# Binder substitutions against a hydrogenase maturation protease

The target is a hydrogenase maturation protease from an unclassified Thermanaerothrix.

Target sequence: MSESYACSDLPLPSPDTWGKEVFSSSPHLLILGIGNPDRQDDGLAWHLVNRLATDWGYSKGLNFGETLPVNERLTLRTELQLTPEMAEDLAAYTHVCFIDAHTGALPNEICWQTLQAGFQPSPLSHHLTPQSCLALAEALFGHAPSGILLSVRGYEFGFSRQLSPRTQALLDTAVHLLLQWLSPLTHHR

Starting binder sequence: SMERILEKLEEYVEENDAEELEEPIELLKRAVADDNPDEVSEIMDLIGVEIERYERRRRRRRR

Modelled complex:
Amino acid sequence: MSESYACSDLPLPSPDTWGKEVFSSSPHLLILGIGNPDRQDDGLAWHLVNRLATDWGYSKGLNFGETLPVNERLTLRTELQLTPEMAEDLAAYTHVCFIDAHTGALPNEICWQTLQAGFQPSPLSHHLTPQSCLALAEALFGHAPSGILLSVRGYEFGFSRQLSPRTQALLDTAVHLLLQWLSPLTHHR
Amino acid sequence: SMERILEKLEEYVEENDAEELEEPIELLKRAVADDNPDEVSEIMDLIGVEIERYERRRRRRRR
């Protein structure tokens, strides 16, 4: 694993200084939640993104593929899974924060890591990874956003739209962290 | 759309003389036509490995 991995409960880096993007004088951050809200804790990212939207006064839930431009610097989106087509969409942003669930493969219940664009030879999943999607954006469309991945531990994966109690508590913590982290992009509004 | 991704991949092959991508791209076209998203994802991982290989070679040549 790359040394850029930081699975920690330390504060996320500031979004306006994160990544030190040389090409852009005006950051535009995409918050992208990945997961299935019909499969209990696999839906935690959907719930998290929609919780942010609600806290910012947007009462409609996001459908997959819909974008919610909170302002010129911040957009919210949810997807069931990453697809190759998204590489073009990602190329329009300076930064992306992917959010997903993990099942205990990471050392902490709430982890974040800096992503390096690149294809990883780990074919245990039939779904495109964030790193691969960023690499496609760079190779095919000439630009990849600076990326981080926020992963939150899921415990139950039955047919339900309701998070397990433990994952609900983790979601509440993650929302708090993200609101603090995103405040420079939303506070002045 | 996957059609636009396929166009960009074919452009990539021509621009980089990336012959090893030709067969995976044909497999990708078939998987897209069959509406098989798991197979599309698997083939994209293979294509990605080859793109990384060519991108590494390009960076070395630019010196």

The structures and the effects on binding described here are all computed from modelled interfaces; none is measured by experiment.

## Helix 1 and helix 3 around target Pro84

Round 1 makes the substitution Val40 to Pro. Val40 lies in the binder's helix 3, where its only contact with the target is a marginal one with Pro84. If the binder undergoes Val40 to Pro, its complex with the target is predicted to form less readily, so the parent sequence stays as it is. The new proline has no lasting contact with the target. Since so little contact is there to lose, the likelier cause is proline's well-known tendency to disturb a helix.

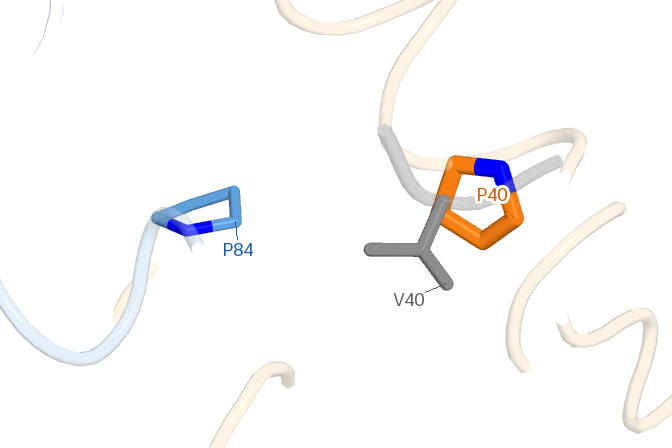
Close-up of Val40 to Pro with target Pro84; the old side chain is gray, the new one orange and the target's residue blue. Throughout, dashed lines are the polar contacts of just the one model drawn; some don't hold up in repeat predictions, and the text doesn't count them.

Round 2 turns to helix 1 of the binder, with Ile5 to Arg. In the parent sequence, Ile5 rests against Pro84, Glu85 and Phe141 of the target. Predicted effect on the binder's hold on the target: much looser. The substitution is not carried forward. The model gives no reliable placement for the variant, so no new contacts can be read from it. A plausible reason is that a long, charged arginine is a poor replacement for a greasy side chain set against proline and phenylalanine.

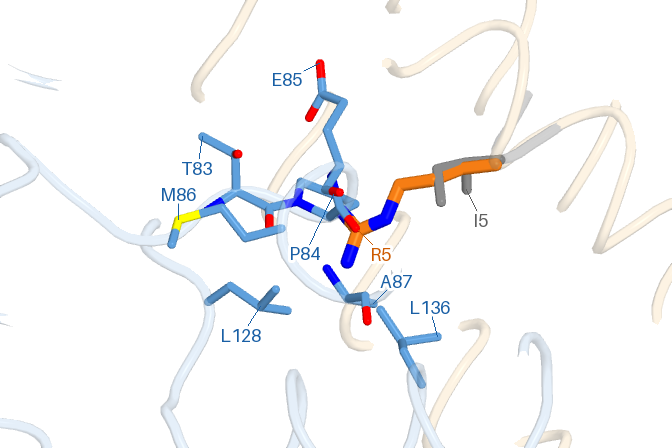
Close-up of Ile5 to Arg, the variant laid onto the earlier design's pose, with target residues Thr83, Pro84, Glu85, Met86, Ala87, Leu128 and Leu136.

Round 3 returns to position 40 with Val40 to Ile. As before, the valine makes only slight contact with target Pro84. As a variant of the parent sequence, Val40 to Ile is predicted to be an equally effective binder of the target, and the parent is kept. Ile40 holds no lasting contact of its own, although the binder's Asp45 now touches target Pro121. Isoleucine is only slightly larger than valine and just as hydrophobic, which probably explains why so little changes.

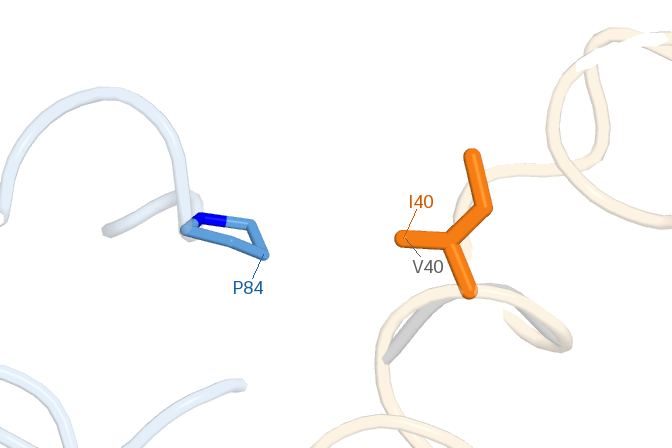
Close-up of Val40 to Ile, with target Pro84.

Round 4 is Leu9 to Gln. Leu9 sits in helix 1 and presses against Leu140, in a helix of the target. The Leu9 to Gln substitution is predicted to reduce affinity for the target by a wide margin, and the parent sequence is unchanged. No trustworthy pose emerges for this variant, so the fate of the contact is unknown. Glutamine is close to leucine in size but polar, and the likely cost is the loss of a hydrophobic partner for Leu140.

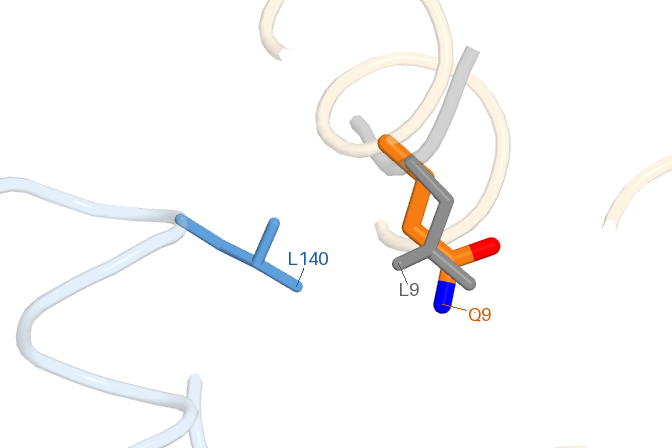
Close-up of Leu9 to Gln, with target Leu140.

Round 5 is Met2 to Lys, near the start of helix 1. Met2 lies against Pro84 and Glu85 of the target. If the binder undergoes Met2 to Lys, its complex with the target is predicted to form far less readily, and methionine stays. Lys2 does form a salt bridge with target Glu85, but the contact with Pro84 is gone. The inference is that the new charge pairing does not make up for the hydrophobic contact given up.

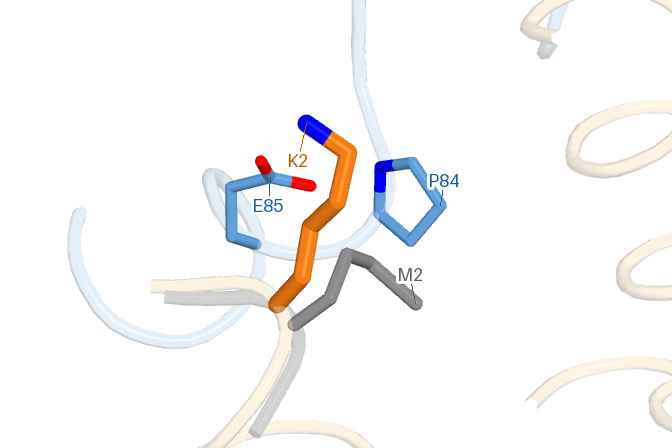
Close-up of Met2 to Lys, with target Pro84 and Glu85.

Round 6 makes a second substitution at position 9, Leu9 to Val. The parent's Leu9 is again the residue that meets target Leu140. Predicted effect on the binder's hold on the target: much looser, so leucine is retained. Val9 still touches Leu140, so the kind of contact survives. Valine is smaller, however, and probably fills the space beside Leu140 less well. Taken with the glutamine result, this suggests that position 9 needs both hydrophobic character and leucine's size.

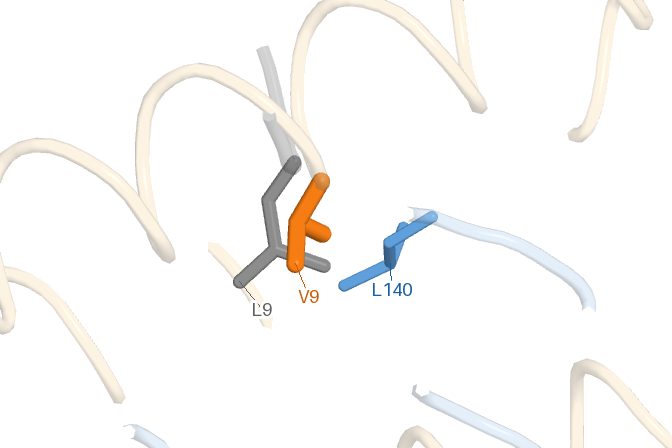
Close-up of Leu9 to Val, with target Leu140.

## Helix 3 at the target's His126 and Phe119

Round 7 is Ser41 to Leu. Ser41 is in helix 3, where its side chain hydrogen-bonds to the backbone of target His126 and His127 and also rests on His127. As a variant of the parent sequence, Ser41 to Leu is predicted to be a stronger binder of the target. It is carried forward, and the parent now has Leu41. The leucine gives up the hydrogen bonds but lies against Pro84, His126 and His127. A larger hydrophobic surface in contact with the target is the probable gain.

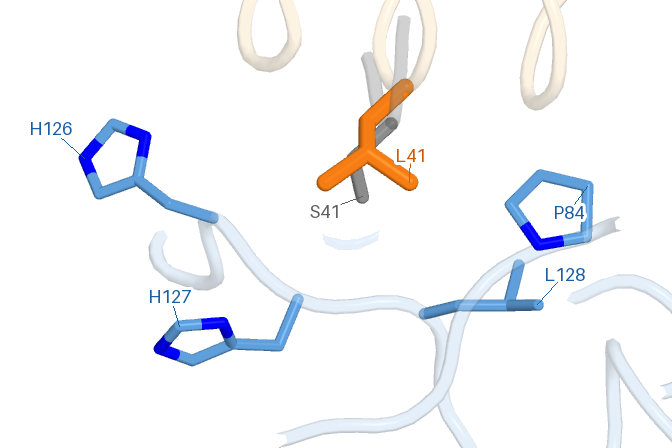
Close-up of Ser41 to Leu, with target Pro84, His126, His127 and Leu128.

Round 8 is Glu52 to Tyr, further along helix 3. Glu52 touches target Phe119, and its side chain hydrogen-bonds to that residue's backbone. The Glu52 to Tyr substitution is predicted to reduce affinity for the target, and Glu52 remains in the parent. Yet Tyr52 reaches Ala117, Gly118 and Phe119 and hydrogen-bonds to the backbone of Gly118. Elsewhere, the backbone of Met2 bonds to target Glu85 and Asp45 bonds to target Ser132, while Ile51 loses Phe119. On balance these contacts look richer, so they do not explain the loss.

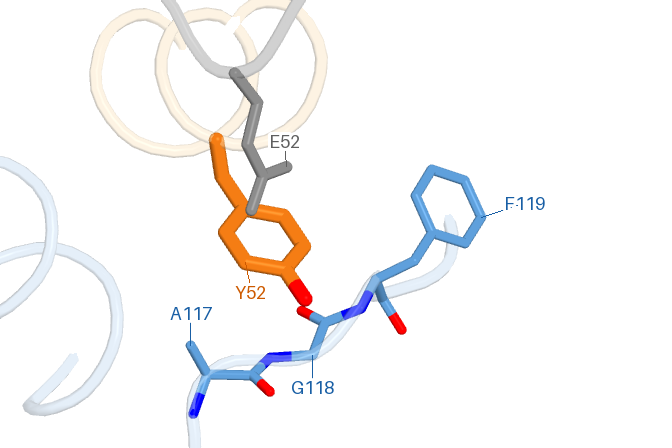
Close-up of Glu52 to Tyr, with target Ala117, Gly118 and Phe119.

## Helix 1 against the target's Glu88 and Phe141

Round 9 is Lys8 to Leu. Lys8, in helix 1, lies along Leu140 and Phe141 of the target. If the binder undergoes Lys8 to Leu, its complex with the target is predicted to form far less readily, and the lysine is kept. Leu8 still meets Phe141 but no longer Leu140. Leucine is shorter than lysine, so reduced reach is a reasonable explanation; hydrophobic character alone does not appear to be enough here.

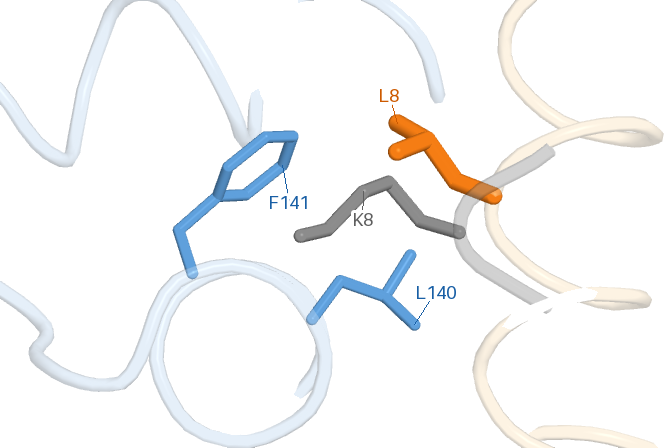
Close-up of Lys8 to Leu, with target Leu140 and Phe141.

Round 10 repeats Val40 to Ile, this time in the parent that carries Leu41. In this setting Val40 has no lasting contact with the target. Predicted effect on the binder's hold on the target: neither tighter nor looser. The parent sequence is retained. Ile40 makes no lasting contact either, which fits the lack of change: two similar hydrophobic residues are being exchanged at a position that contributes little directly to the interface.

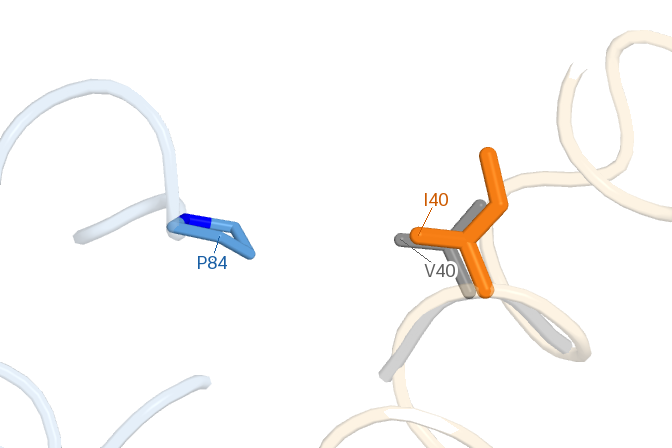
Close-up of Val40 to Ile in the later parent, with target Pro84.

Round 11 is Arg4 to Phe. Arg4, in helix 1, lies against target Glu88 and forms a salt bridge with it. As a variant of the parent sequence, Arg4 to Phe is predicted to be a much weaker binder of the target, and it is set aside. Phe4 still touches Glu88 and adds a contact with Phe141, but it cannot form the salt bridge. The likely cost is leaving the acidic Glu88 without its oppositely charged partner.

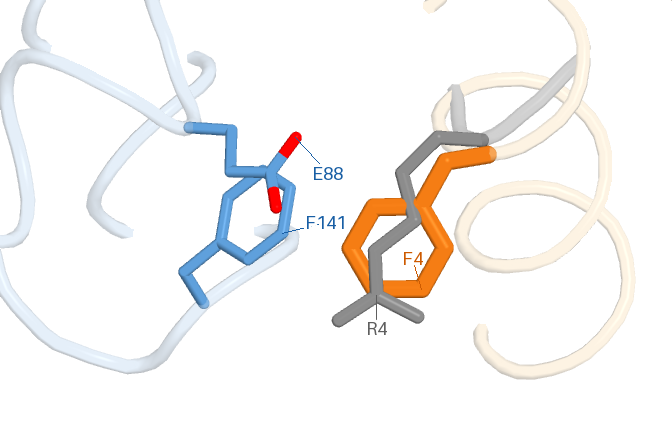
Close-up of Arg4 to Phe, with target Glu88 and Phe141.

Round 12 is Met2 to Leu, a second look at position 2. Met2 is still in contact with target Pro84 and Glu85. The Met2 to Leu substitution is predicted to reduce affinity for the target, and methionine stays in the parent. Leu2 touches the same two target residues, so the listed contacts do not account for the drop. Leucine and methionine are both hydrophobic but differ in shape, and a poorer fit is possible, though nothing here demonstrates it.

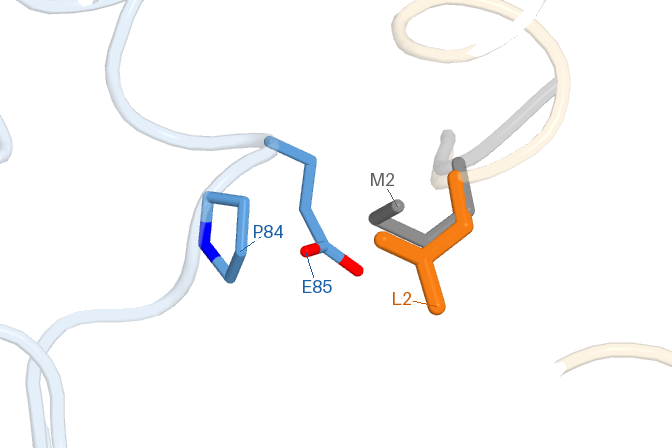
Close-up of Met2 to Leu, with target Pro84 and Glu85.

## Helix 3 beside the target's Phe119

Round 13 is Glu52 to Asp. Glu52 in the parent touches target Phe119 and hydrogen-bonds through its side chain to the Phe119 backbone. If the binder undergoes Glu52 to Asp, its complex with the target is predicted to form as readily as before, and the parent is unchanged. Asp52 keeps the contact with Phe119 but not the hydrogen bond, while the binder's Asp38 gains contact with target His126. The hydrogen bond from position 52 therefore seems to contribute little, or its loss is offset elsewhere.

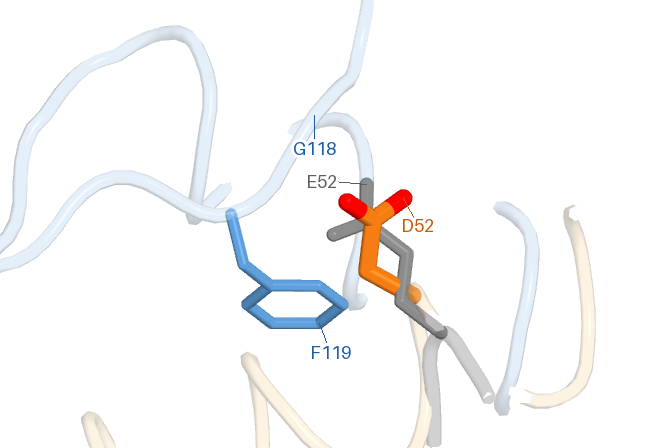
Close-up of Glu52 to Asp, with target Gly118 and Phe119.

Round 14 is Gly48 to Leu. Gly48 is in helix 3 and makes only fleeting contact with target Phe119. Predicted effect on the binder's hold on the target: neither tighter nor looser. Glycine remains in the parent. Leu48 reaches Phe119, Ser132 and Leu136, and Val49 of the binder also gains Phe119, while Ile51 loses it. The added hydrophobic contact may be offset by that rearrangement, but the contacts alone do not settle the matter.

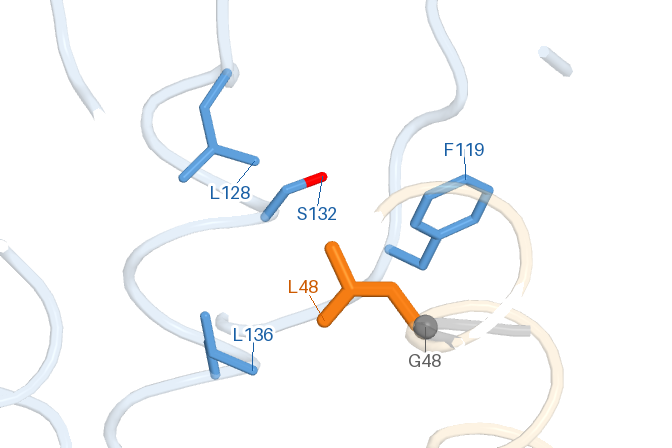
Close-up of Gly48 to Leu, with target Phe119, Leu128, Ser132 and Leu136.

Round 15 is Glu52 to Ile. The glutamate has the same contacts as before: Phe119 and a side-chain hydrogen bond to its backbone. As a variant of the parent sequence, Glu52 to Ile is predicted to be a stronger binder of the target. It is carried forward, so the parent now has Leu41 and Ile52. Ile52 touches Gly118, Phe119 and Ala135, and the whole binder shifts in its modelled pose. Met2's backbone bonds to target Glu85, Leu41 gains Gln81 and Asp45 gains Leu128, while Ile51 loses Phe119. Replacing a charge with a hydrophobic side chain near Phe119 and Ala135 plausibly helps, though the shift may matter as much.

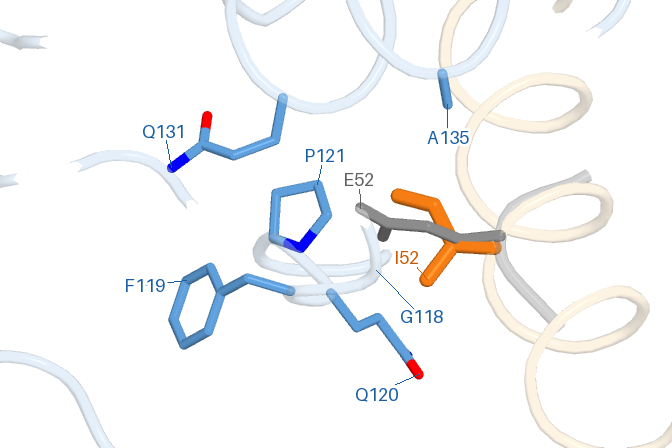
Close-up of Glu52 to Ile, the old binder laid onto the new pose, with target Gly118, Phe119, Gln120, Pro121, Gln131 and Ala135.

## The middle of helix 3, facing target Pro84 and Ser132

Round 16 is Met44 to Ala. Met44, midway along helix 3, rests on Pro84 and Leu136 of the target. The Met44 to Ala substitution is predicted to enhance affinity for the target. It is carried forward, and the parent now has Leu41, Ala44 and Ile52. Ala44 keeps Pro84 but not Leu136, and Leu41 exchanges its contact with Pro84 for one with Thr83. Fewer contacts at position 44 do not by themselves explain a gain; relief of crowding by the smaller side chain is one possibility.

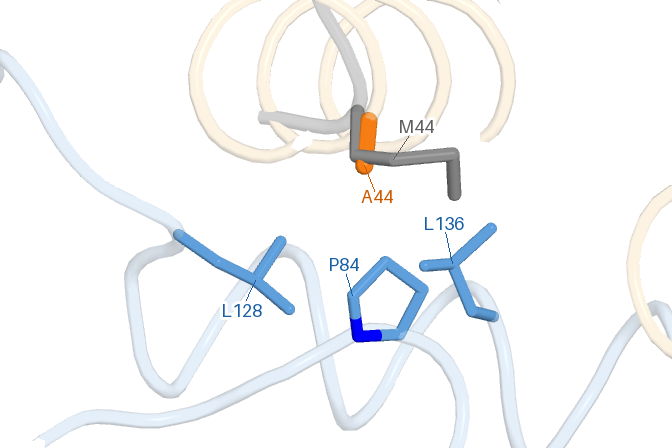
Close-up of Met44 to Ala, with target Pro84, Leu128 and Leu136.

Round 17 is Ala44 to Arg, at the same position. Ala44 now touches only Pro84 of the target. If the binder undergoes Ala44 to Arg, its complex with the target is predicted to form far less readily, and the alanine is kept. The variant has no dependable modelled pose, so its contacts cannot be described. A large, charged side chain is probably hard to accommodate at a position where a small one does well.

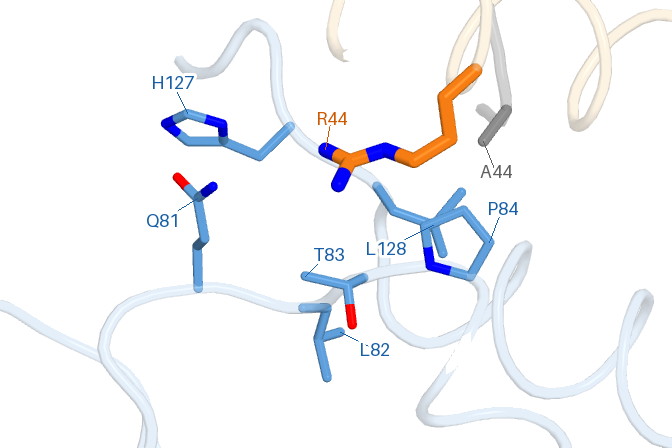
Close-up of Ala44 to Arg, with target Gln81, Leu82, Thr83, Pro84, His127 and Leu128.

Round 18 is Asp45 to Val. Asp45, next along helix 3, touches target Leu128. Its side chain hydrogen-bonds to Thr129, including the Thr129 backbone, and to Ser132, and its own backbone also bonds to Ser132. Predicted effect on the binder's hold on the target: much looser. The parent sequence keeps Asp45. The model does not place this variant reliably. Valine's side chain cannot form hydrogen bonds, so the loss of those polar links is the likely reason.

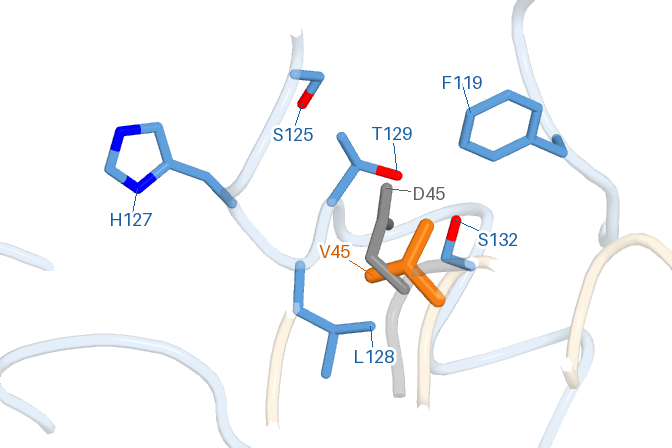
Close-up of Asp45 to Val, with target Phe119, Ser125, His127, Leu128, Thr129 and Ser132.

## The resulting complex

The best design overall is the parent sequence left after round 16. It differs from the starting binder by Ser41 to Leu, Met44 to Ala and Glu52 to Ile, and its predicted improvement over that start is large.

Final binder sequence: SMERILEKLEEYVEENDAEELEEPIELLKRAVADDNPDEVLEIADLIGVEIIRYERRRRRRRR

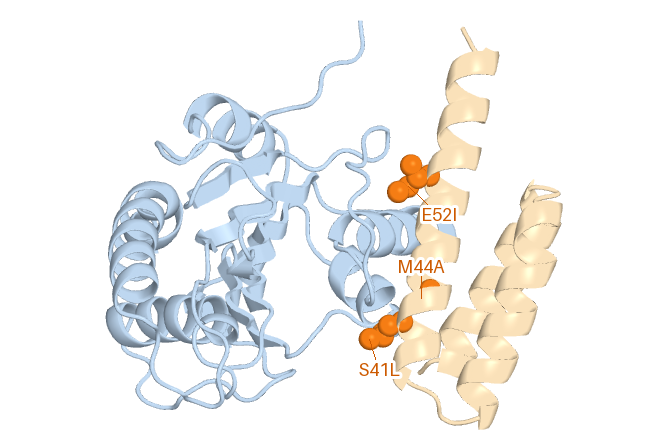
The whole final complex, target pale blue and binder pale orange, with the side chains that differ from the start shown as orange spheres.

## What this target wants from a binder

The predictions favor a two-helix interface with different demands on each side. On helix 1, Met2 and Ile5 supply hydrophobic contact around target Pro84, and Leu9 does the same at Leu140. Position 2 tolerates neither lysine nor leucine without a predicted loss, position 5 fares badly with arginine, and position 9 appears to need leucine's full size as well as its hydrophobicity. Arg4 is best kept as the partner of target Glu88, and Lys8 as a long side chain spanning Leu140 and Phe141.

On helix 3, a hydrophobic leucine is favored at position 41, near the target's His127 loop, and isoleucine at position 52, near Ala135. At position 52, aspartate does no better than glutamate and tyrosine does worse, so extra contacts or aromatic bulk are no guarantee of a gain. Position 44 favors small alanine over methionine and strongly disfavors arginine. Asp45 should stay polar: its hydrogen bonds to Thr129 and Ser132 are the clearest polar anchor on this helix.

Positions 40 and 48 offer little leverage. Valine and isoleucine are interchangeable at 40, where proline should be avoided, and leucine at 48 adds contacts without a predicted benefit. Tyr12, Glu42, Ile51 and Arg56 also touch the target in the final model, but no substitution tests them, so their importance remains open.